User: A lysine near the target's C terminus offers a binder both a greasy stem to lean on and a charged tip to pair with. The target is a DUF4186 domain-containing protein from Bacillota.

Target sequence: MNLTIYNNVINKLQKSKFRSSFKLKQKDIDYINEKGMSMIKRHAVDFINQKLAPANPENDGKQTPMKNHPVFIAMHACACCCRTCLYKWHKIPMNKELTKDEKNYIYGLLIYWIILEYKKHL

Starting minibinder, 91 residues: MLEQLEALLRKVRIPKEIRADRKIIKLYKRVESEPLTPEQYQPTITDATWAYMAAGMKNNSANVKELRKLLVAFIKLIEKKKREAEAALAQ

Predicted structure:
Amino acid sequence: MNLTIYNNVINKLQKSKFRSSFKLKQKDIDYINEKGMSMIKRHAVDFINQKLAPANPENDGKQTPMKNHPVFIAMHACACCCRTCLYKWHKIPMNKELTKDEKNYIYGLLIYWIILEYKKHL
Amino acid sequence: MLEQLEALLRKVRIPKEIRADRKIIKLYKRVESEPLTPEQYQPTITDATWAYMAAGMKNNSANVKELRKLLVAFIKLIEKKKREAEAALAQ
């Protein structure tokens, strides 16, 4: 995992008031502890494949109803919540299905962000 | 700290997908032997945080509690070294 790239991206995102407003709270840490990180990682893969990967995802640009899931919070914090955000912030082309490399980039960034937020609660 | 941390990492058996026991010990030895850049400390902090998360998922034994305490202490030590390296670059 090349953390230099992710750190640079996160630093740019932190300059945005909207993106920097997303944080994990103690209840989210408790959820991660209860479900385990393996489950959180599986949820991240599922959400990327279901919500983002299609060339024209349903309800693109609209926030899904939140169950306060750490992956949804990470997606908003990292500007990976819709294809428009992926294009604007990450230069990932719209109107094409996400490639494996693009999915891996998004996945790694989300997991890294979650780890950084979790560390703040240690 | 190193001997205690290594012993507990072996006893607790953190999930293999993380491989934290080898990474943490290897980086601990490197940190003691040479100065690092701030960027070089960050992977160690990340791996130790992940090990902390994995160690406490379904098991809260005395060994897990002690390992978690050592991991927090280790994270704080590495963060201090990172801050020192950052300060040295700012001069």
């Amino acid at each position: 995992m090349n953390l230099t790239i992710y750190n640079n991206v996160i630093n740019k995102l932190q300059k945005s008031k909207f993106r920097s407003s997303f944080k994990l709270k103690q209840k989210d840490i408790d959820y991660i502890n209860e479900k385990g990180m393996s489950m959180i990682k599986r949820h991240a893969v599922d959400f990327i494949n279901q919500k983002l990967a299609p060339a024209n995802p349903e309800n693109d640009g609209k926030q899904t109803p939140m169950k306060n899931h750490p992956v949804f919070i990470a997606m908003h914090a990292c500007a990976c919540c819709c294809r428009t955000c992926l294009y604007k912030w990450h230069k990932i082309p719209m109107n094409k299905e996400l490639t494996k490399d693009e999915k891996n980039y998004i996945y790694g960034l989300l997991i890294y962000w979650i780890i950084l937020e979790y560390k703040k609660h240690l | 700290m190193l001997e205690q941390l290594e012993a507990l990492l072996r006893k607790v058996r953190i999930p293999k997908e993380i491989r934290a026991d080898r990474k943490i010990i290897k980086l601990y030895k490197r940190v003691e032997s040479e100065p690092l850049t701030p960027e070089q400390y960050q992977p160690t902090i990340t791996d130790a945080t992940w090990a902390y998360m994995a160690a406490g998922m379904k098991n809260n034994s005395a060994n897990v509690k002690e390992l978690r305490k050592l991991l927090v202490a280790f994270i704080k030590l590495i963060e201090k070294k990172k801050r020192e390296a950052e300060a040295a670059l700012a001069q």

How does the binder meet that lysine?

Expert: Binder I45, T49 and I75 surround it, target K119, while binder E79 forms a salt bridge with it. The binder's third and fourth helices supply most of the interface. All structures and effects on binding here are computed predictions, not measurements.

User: The first mutant combines E17L in helix 2 with T46W, T49Y and M53L in helix 3. How does it fare?

Expert: E17 has no steady partner; T46 touches target Y112 and I115, T49 touches I115 and K119, and M53 touches M37 and Y118. The mutant is a poorer predicted binder, with no reliable pose. The large new rings may crowd the target helix, but no edit is isolated.

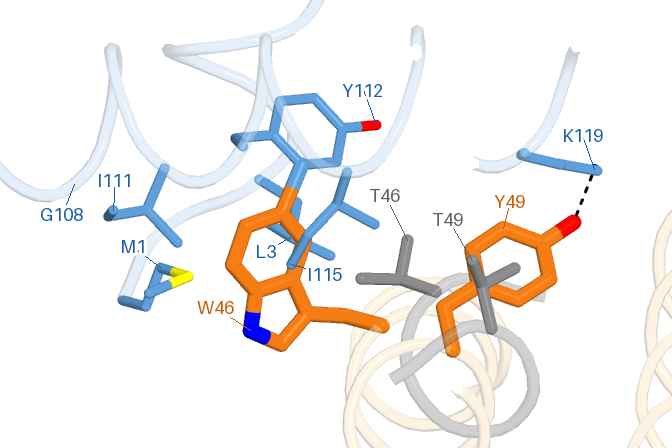
T46W and T49Y near target Y112, I115 and K119, with old side chains gray, new ones orange and target residues blue. Here and below, any dashes link polar atoms that lie close in one sampled model; a bond that most other predictions lack is treated as absent in the text.

User: And M53L alone?

Expert: M53 lies against target M37 and Y118. Computed binding goes down, and the placement is uncertain. Branched leucine probably fits less well than slender, flexible methionine.

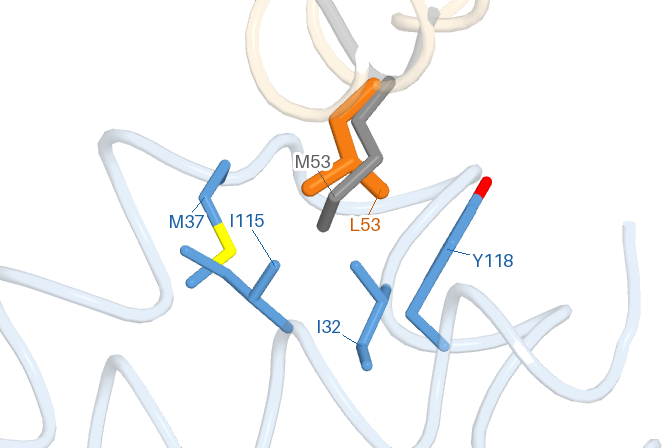
M53L beside target M37 and Y118.

User: What about Q42H, with R68K, I75E and E79W in helix 4?

Expert: Q42 grazes target L3, N7, Y112 and L116, R68 brushes target N33 and Y118, and I75 and E79 hold K119. Predicted affinity falls. No dependable pose emerges, though losing the lysine's salt bridge to E79 could contribute.

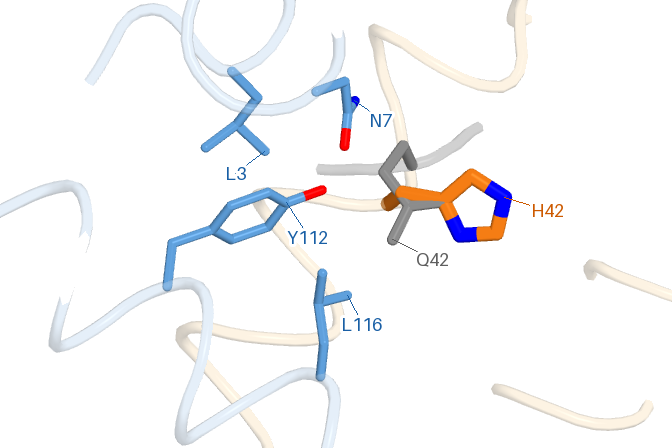
Q42H overlaid on the earlier pose, near target L3 and Y112.

User: Suppose the edits are T46V, W50Q, Y52L and R68V?

Expert: Besides the T46 and R68 contacts, these involve W50, on target K41 and I115, and Y52, on target Y118 and L122. The set is expected to hurt. Its contacts are unresolved, but removing both aromatic side chains plausibly costs packing surface.

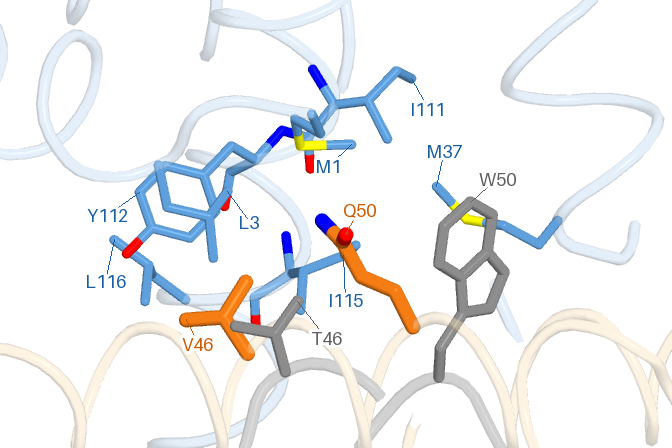
T46V and W50Q overlaid on the earlier pose, near target Y112 and I115.

User: How about Q42S, T46P, I75R and E79W?

Expert: Q42 and T46 sit by target Y112, and I75 and E79 by K119. The modelled interface deteriorates, leaving no clear arrangement. Proline may disturb helix 3, and arginine may repel the lysine.

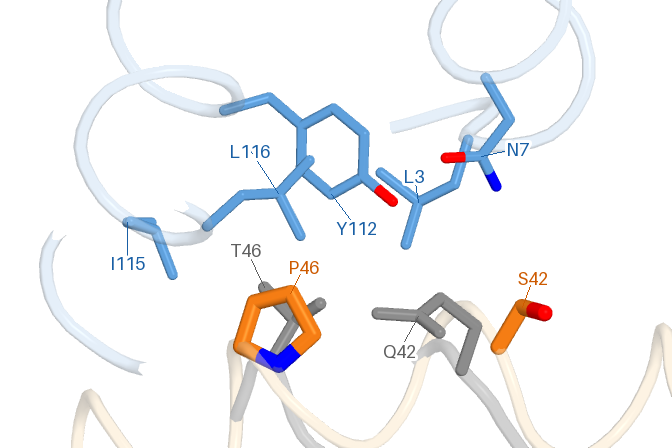
T46P and Q42S overlaid on the earlier pose, near target L3, Y112 and I115.

User: And E17R, I45M, I75L and E79M?

Expert: Apart from E17, all the old residues contact target K119. Computed binding drops, so the start remains the running best. The pose is unsettled; one possible cost is that methionine cannot replace the charge of E79.

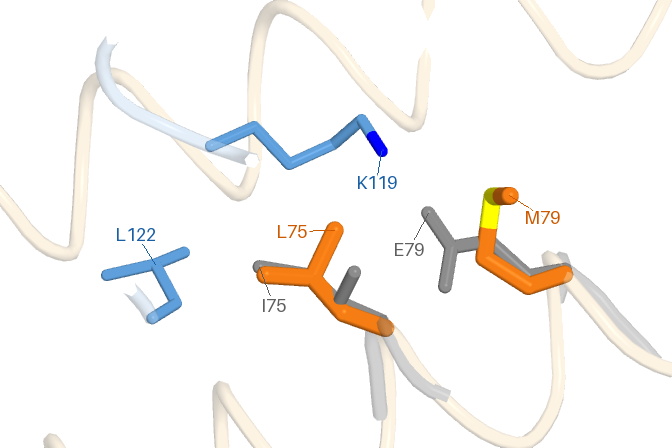
I75L and E79M overlaid on the earlier pose, near target K119 and L122.

User: What does M57H do, in the loop after helix 3?

Expert: M57 rests on target G36. Predicted affinity rises sharply, making this the running best. H57 lies against target K35 and G36 and hydrogen-bonds to the backbone of E34 and G36. Its polar ring likely suits exposed backbone groups, to which methionine's side chain cannot donate a hydrogen bond.

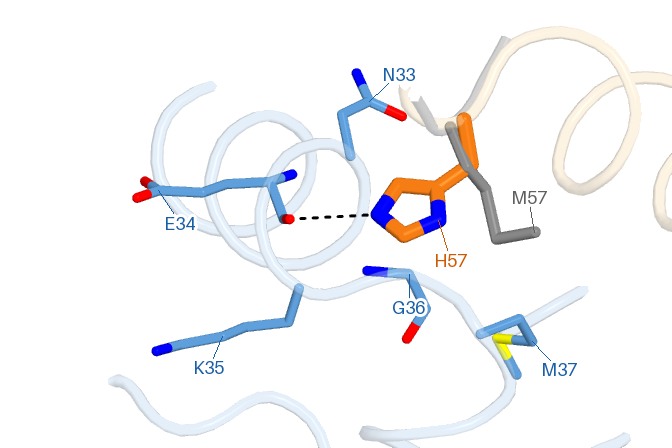
M57H beside target E34, K35 and G36.

User: With H57 carried forward, what about Y52M?

Expert: Y52 leans on target Y118 and L122. The mutant is a far poorer predicted binder and cannot be placed with confidence. A broad, rigid ring probably covers those side chains better than a flexible chain does.

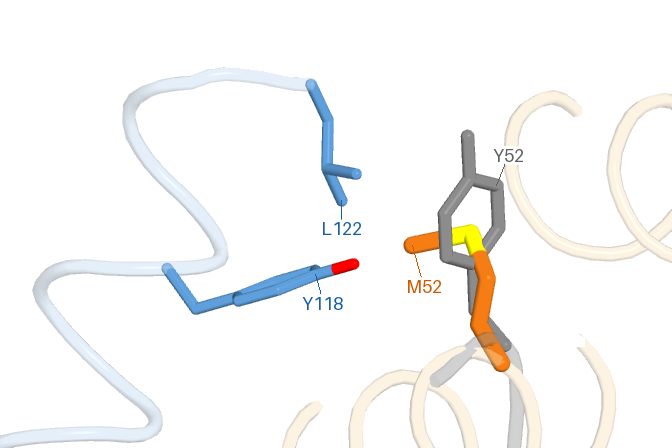
Y52M beside target Y118 and L122.

User: And E17D, Y52W, I75K and E79D?

Expert: In the running best, E17 forms a salt bridge with target K41; Y52 still meets Y118 and L122, and I75 and E79 meet K119. Computed binding goes down steeply, without a trustworthy pose. The shorter acids may not reach their lysines, and tryptophan may be too bulky.

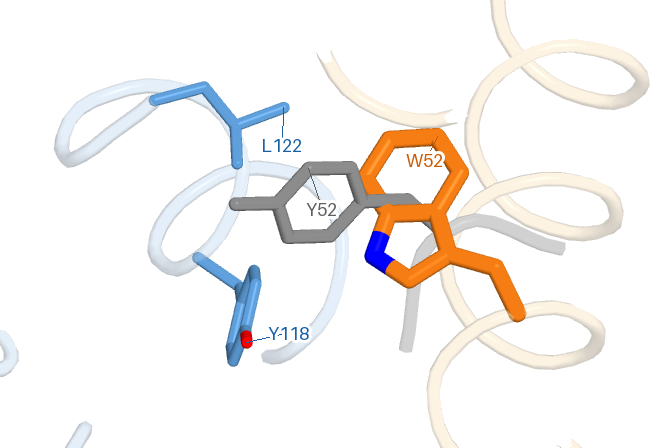
Y52W overlaid on the earlier pose, near target Y118 and L122.

User: What happens with E17P, Q42M, K58Y and I75M?

Expert: E17 pairs with target K41, Q42 skims the patch around target Y112, loop residue K58 grazes target E34, and I75 touches K119. The modelled interface deteriorates badly. No firm contacts explain this, although proline could distort helix 2.

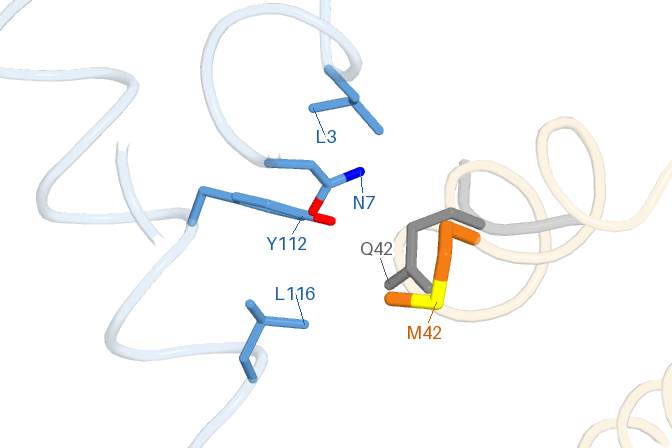
Q42M near target L3, N7, Y112 and L116.

User: How about I45D, W50D, H57T and K58H?

Expert: I45 touches target K119, W50 covers target K41 and I115, and H57 and K58 face the target's E34 to G36 stretch. These edits are expected to hurt greatly. The geometry is uncertain, but aspartates seem ill suited to nonpolar packing, and threonine may fall short of the backbone that histidine reaches.

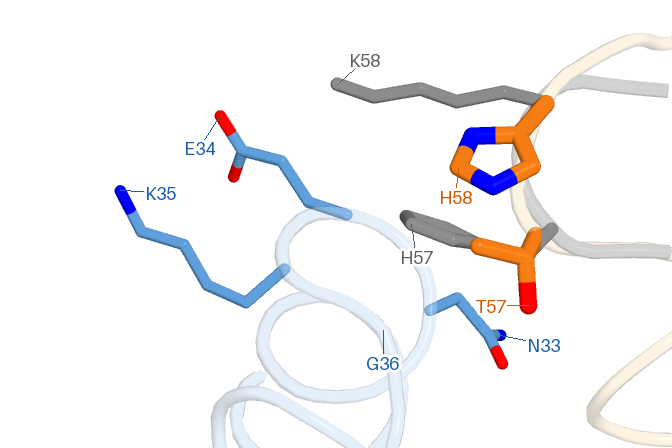
H57T and K58H near target E34, K35 and G36.

User: What about T46V, T49I, W50L and G56R, all in helix 3?

Expert: T46, T49 and W50 gather around target I115, while G56 has no stable contact. This is a better predicted binder and becomes the running best. V46 and I49 keep the threonines' partners, L50 retains I115 but not K41, and R56 reaches target N33.

Elsewhere, binder Q42 settles on target L3, and R68 lies against target L122 and hydrogen-bonds to its backbone, while E79 loses its packing on K119. Valine and isoleucine keep threonine's branching without its hydroxyl, which may suit this greasy surface, but the credit belongs to the set.

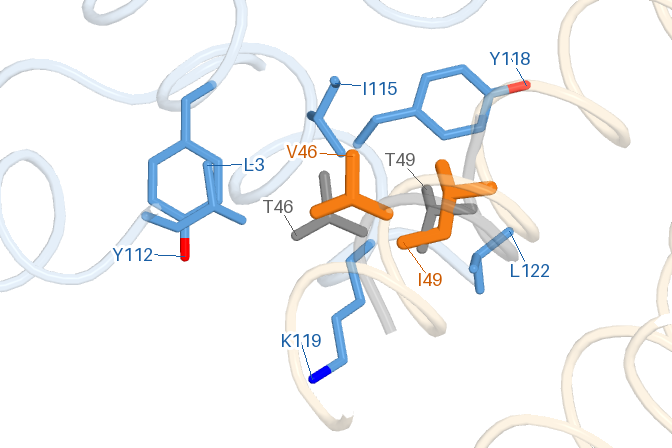
T49I and T46V against target Y112, I115 and K119.

User: Keeping those edits, what does R68V do?

Expert: R68 now grips target L122 through packing and that backbone hydrogen bond. Predicted affinity falls steeply, and the pose becomes doubtful. Valine presumably lacks the reach, and its side chain has no hydrogen-bond donor.

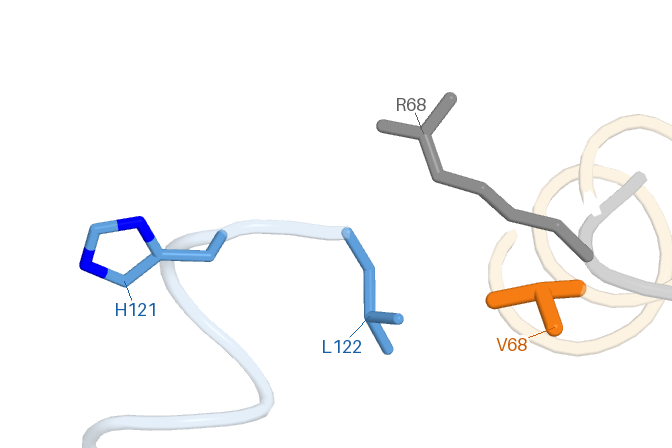
R68V overlaid on the earlier pose, near target H121 and L122.

User: And L50V, Y52F, M53F and L71P?

Expert: L50 touches target I115, Y52 and M53 flank target Y118, and L71 meets L122. Computed binding goes far down, with no convincing placement. Proline within helix 4 is one suspect, though the other edits may also disturb the fit.

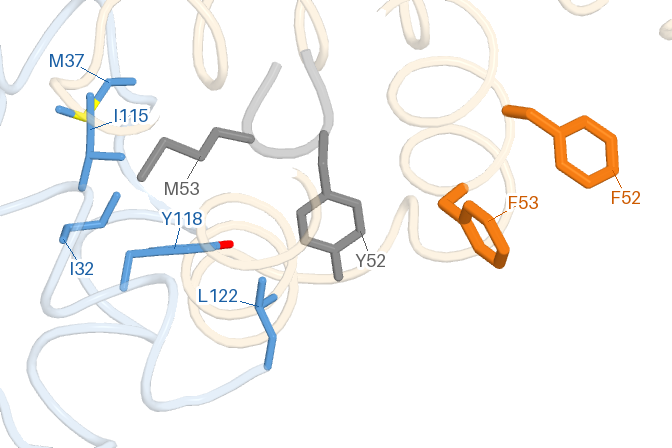
M53F and Y52F overlaid on the earlier pose, near target M37, Y118 and L122.

User: What about Q42M by itself?

Expert: Q42 now rests on target L3 and Y112 and hydrogen-bonds to Y112. The edit is expected to hurt severely. Methionine's contacts are undetermined, but since it is similar in size, the loss of glutamine's polar amide is the likely cause.

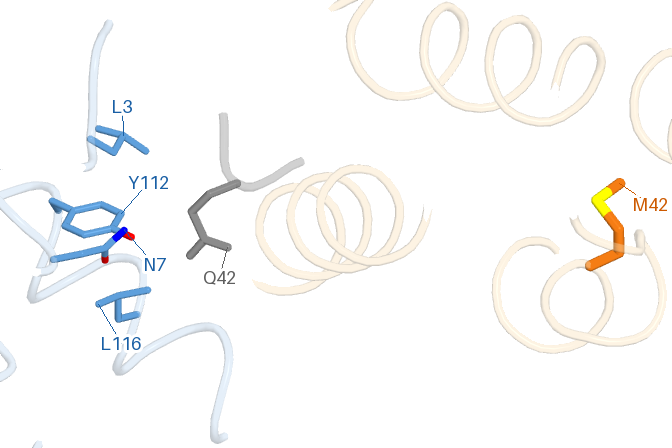
Q42M overlaid on the earlier pose, near target L3 and Y112.

User: And R56T?

Expert: R56 lies along target N33. The modelled interface deteriorates greatly and loses its defined pose. Threonine may be too short to reach N33, and it is generally less comfortable in a helix.

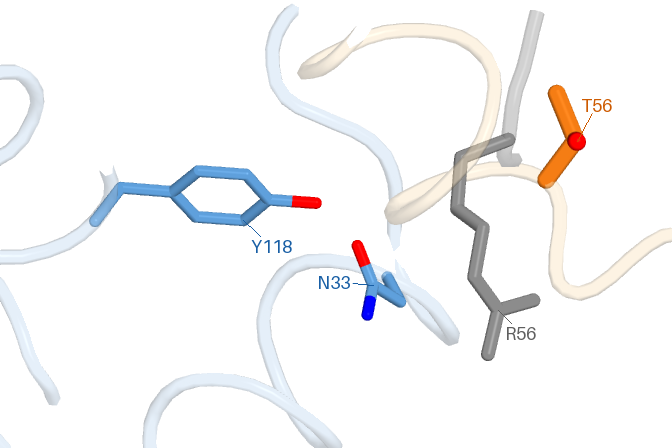
R56T overlaid on the earlier pose, near target N33 and Y118.

User: How does P43Q fare?

Expert: P43, early in helix 3, touches target L3. Computed binding goes up, and the edit joins the running best. Q43 still touches L3, while binder E39 gains hydrogen bonds to target T4 and the L3 backbone. Replacing proline may let this end of the helix settle against the target's N terminus.

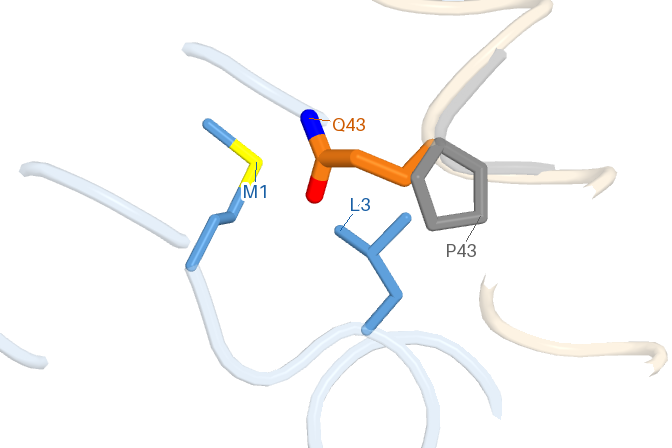
P43Q beside target M1 and L3.

User: What about D21V, in helix 2?

Expert: D21 makes no lasting contact with the target. Predicted affinity rises, so this edit is also kept. V21 has no steady partner either, but binder Q42 packs against target Y112 and I75 against K119, while I45 leaves K119. The effect is presumably indirect; the contacts do not explain it.

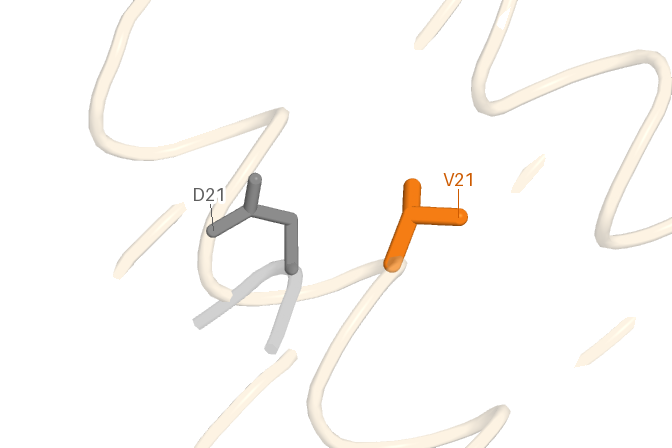
D21V, with no target residue close enough to be drawn.

User: And V72I, in helix 4?

Expert: V72 touches target L122. Computed binding is essentially unchanged, and the running best keeps valine. I72 meets the same leucine, suggesting that the extra carbon is tolerated but adds little.

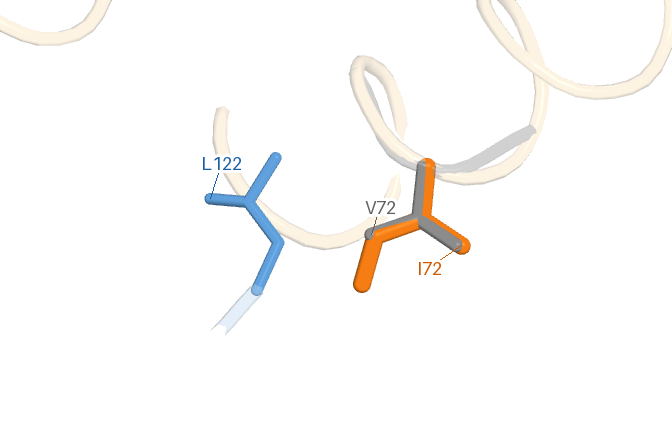
V72I beside target L122.

User: Which design is best overall?

Expert: The one carrying D21V, P43Q, T46V, T49I, W50L, G56R and M57H. It is a far better predicted binder than the start, with a confidently modelled interface.

Its sequence: MLEQLEALLRKVRIPKEIRAVRKIIKLYKRVESEPLTPEQYQQTIVDAILAYMAARHKNNSANVKELRKLLVAFIKLIEKKKREAEAALAQ

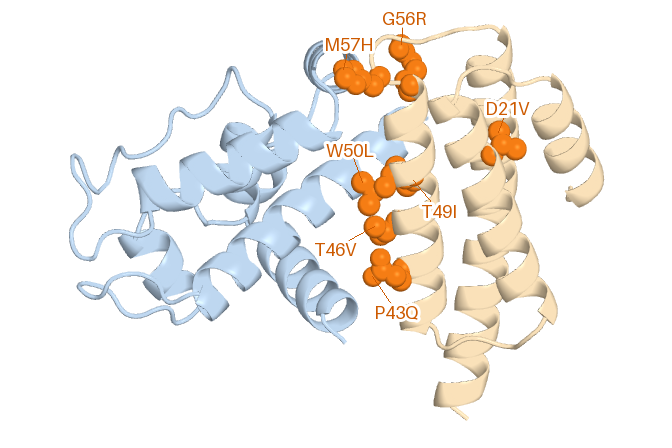
The whole final complex, with the target pale blue, the binder pale orange and side chains that differ from the start as orange spheres.

User: So what does this target want from a binder?

Expert: The predictions favor a nonpolar center: binder V46, I49 and L50 around target I115, supported as a group, with tyrosine at 52 and methionine at 53 flanking target Y118. Binder L71 and V72 cover target L122, while I75 and E79 meet the stem and charge of K119.

At the rim, they favor polar side chains with reach: binder Q42 bonding to target Y112, H57 and R68 bonding to exposed target backbone, and R56 lying on target N33. Glutamine is preferred over proline at binder position 43, with E39 engaging the target's N terminus, and valine over aspartate at 21.

They disfavor methionine at 42 or 52, leucine at 53, and short branched replacements for the arginines. Mutants that put large rings at 46 and 49, add prolines to helices or replace E79 also fare worse in the predictions, though those edits appear only in combinations.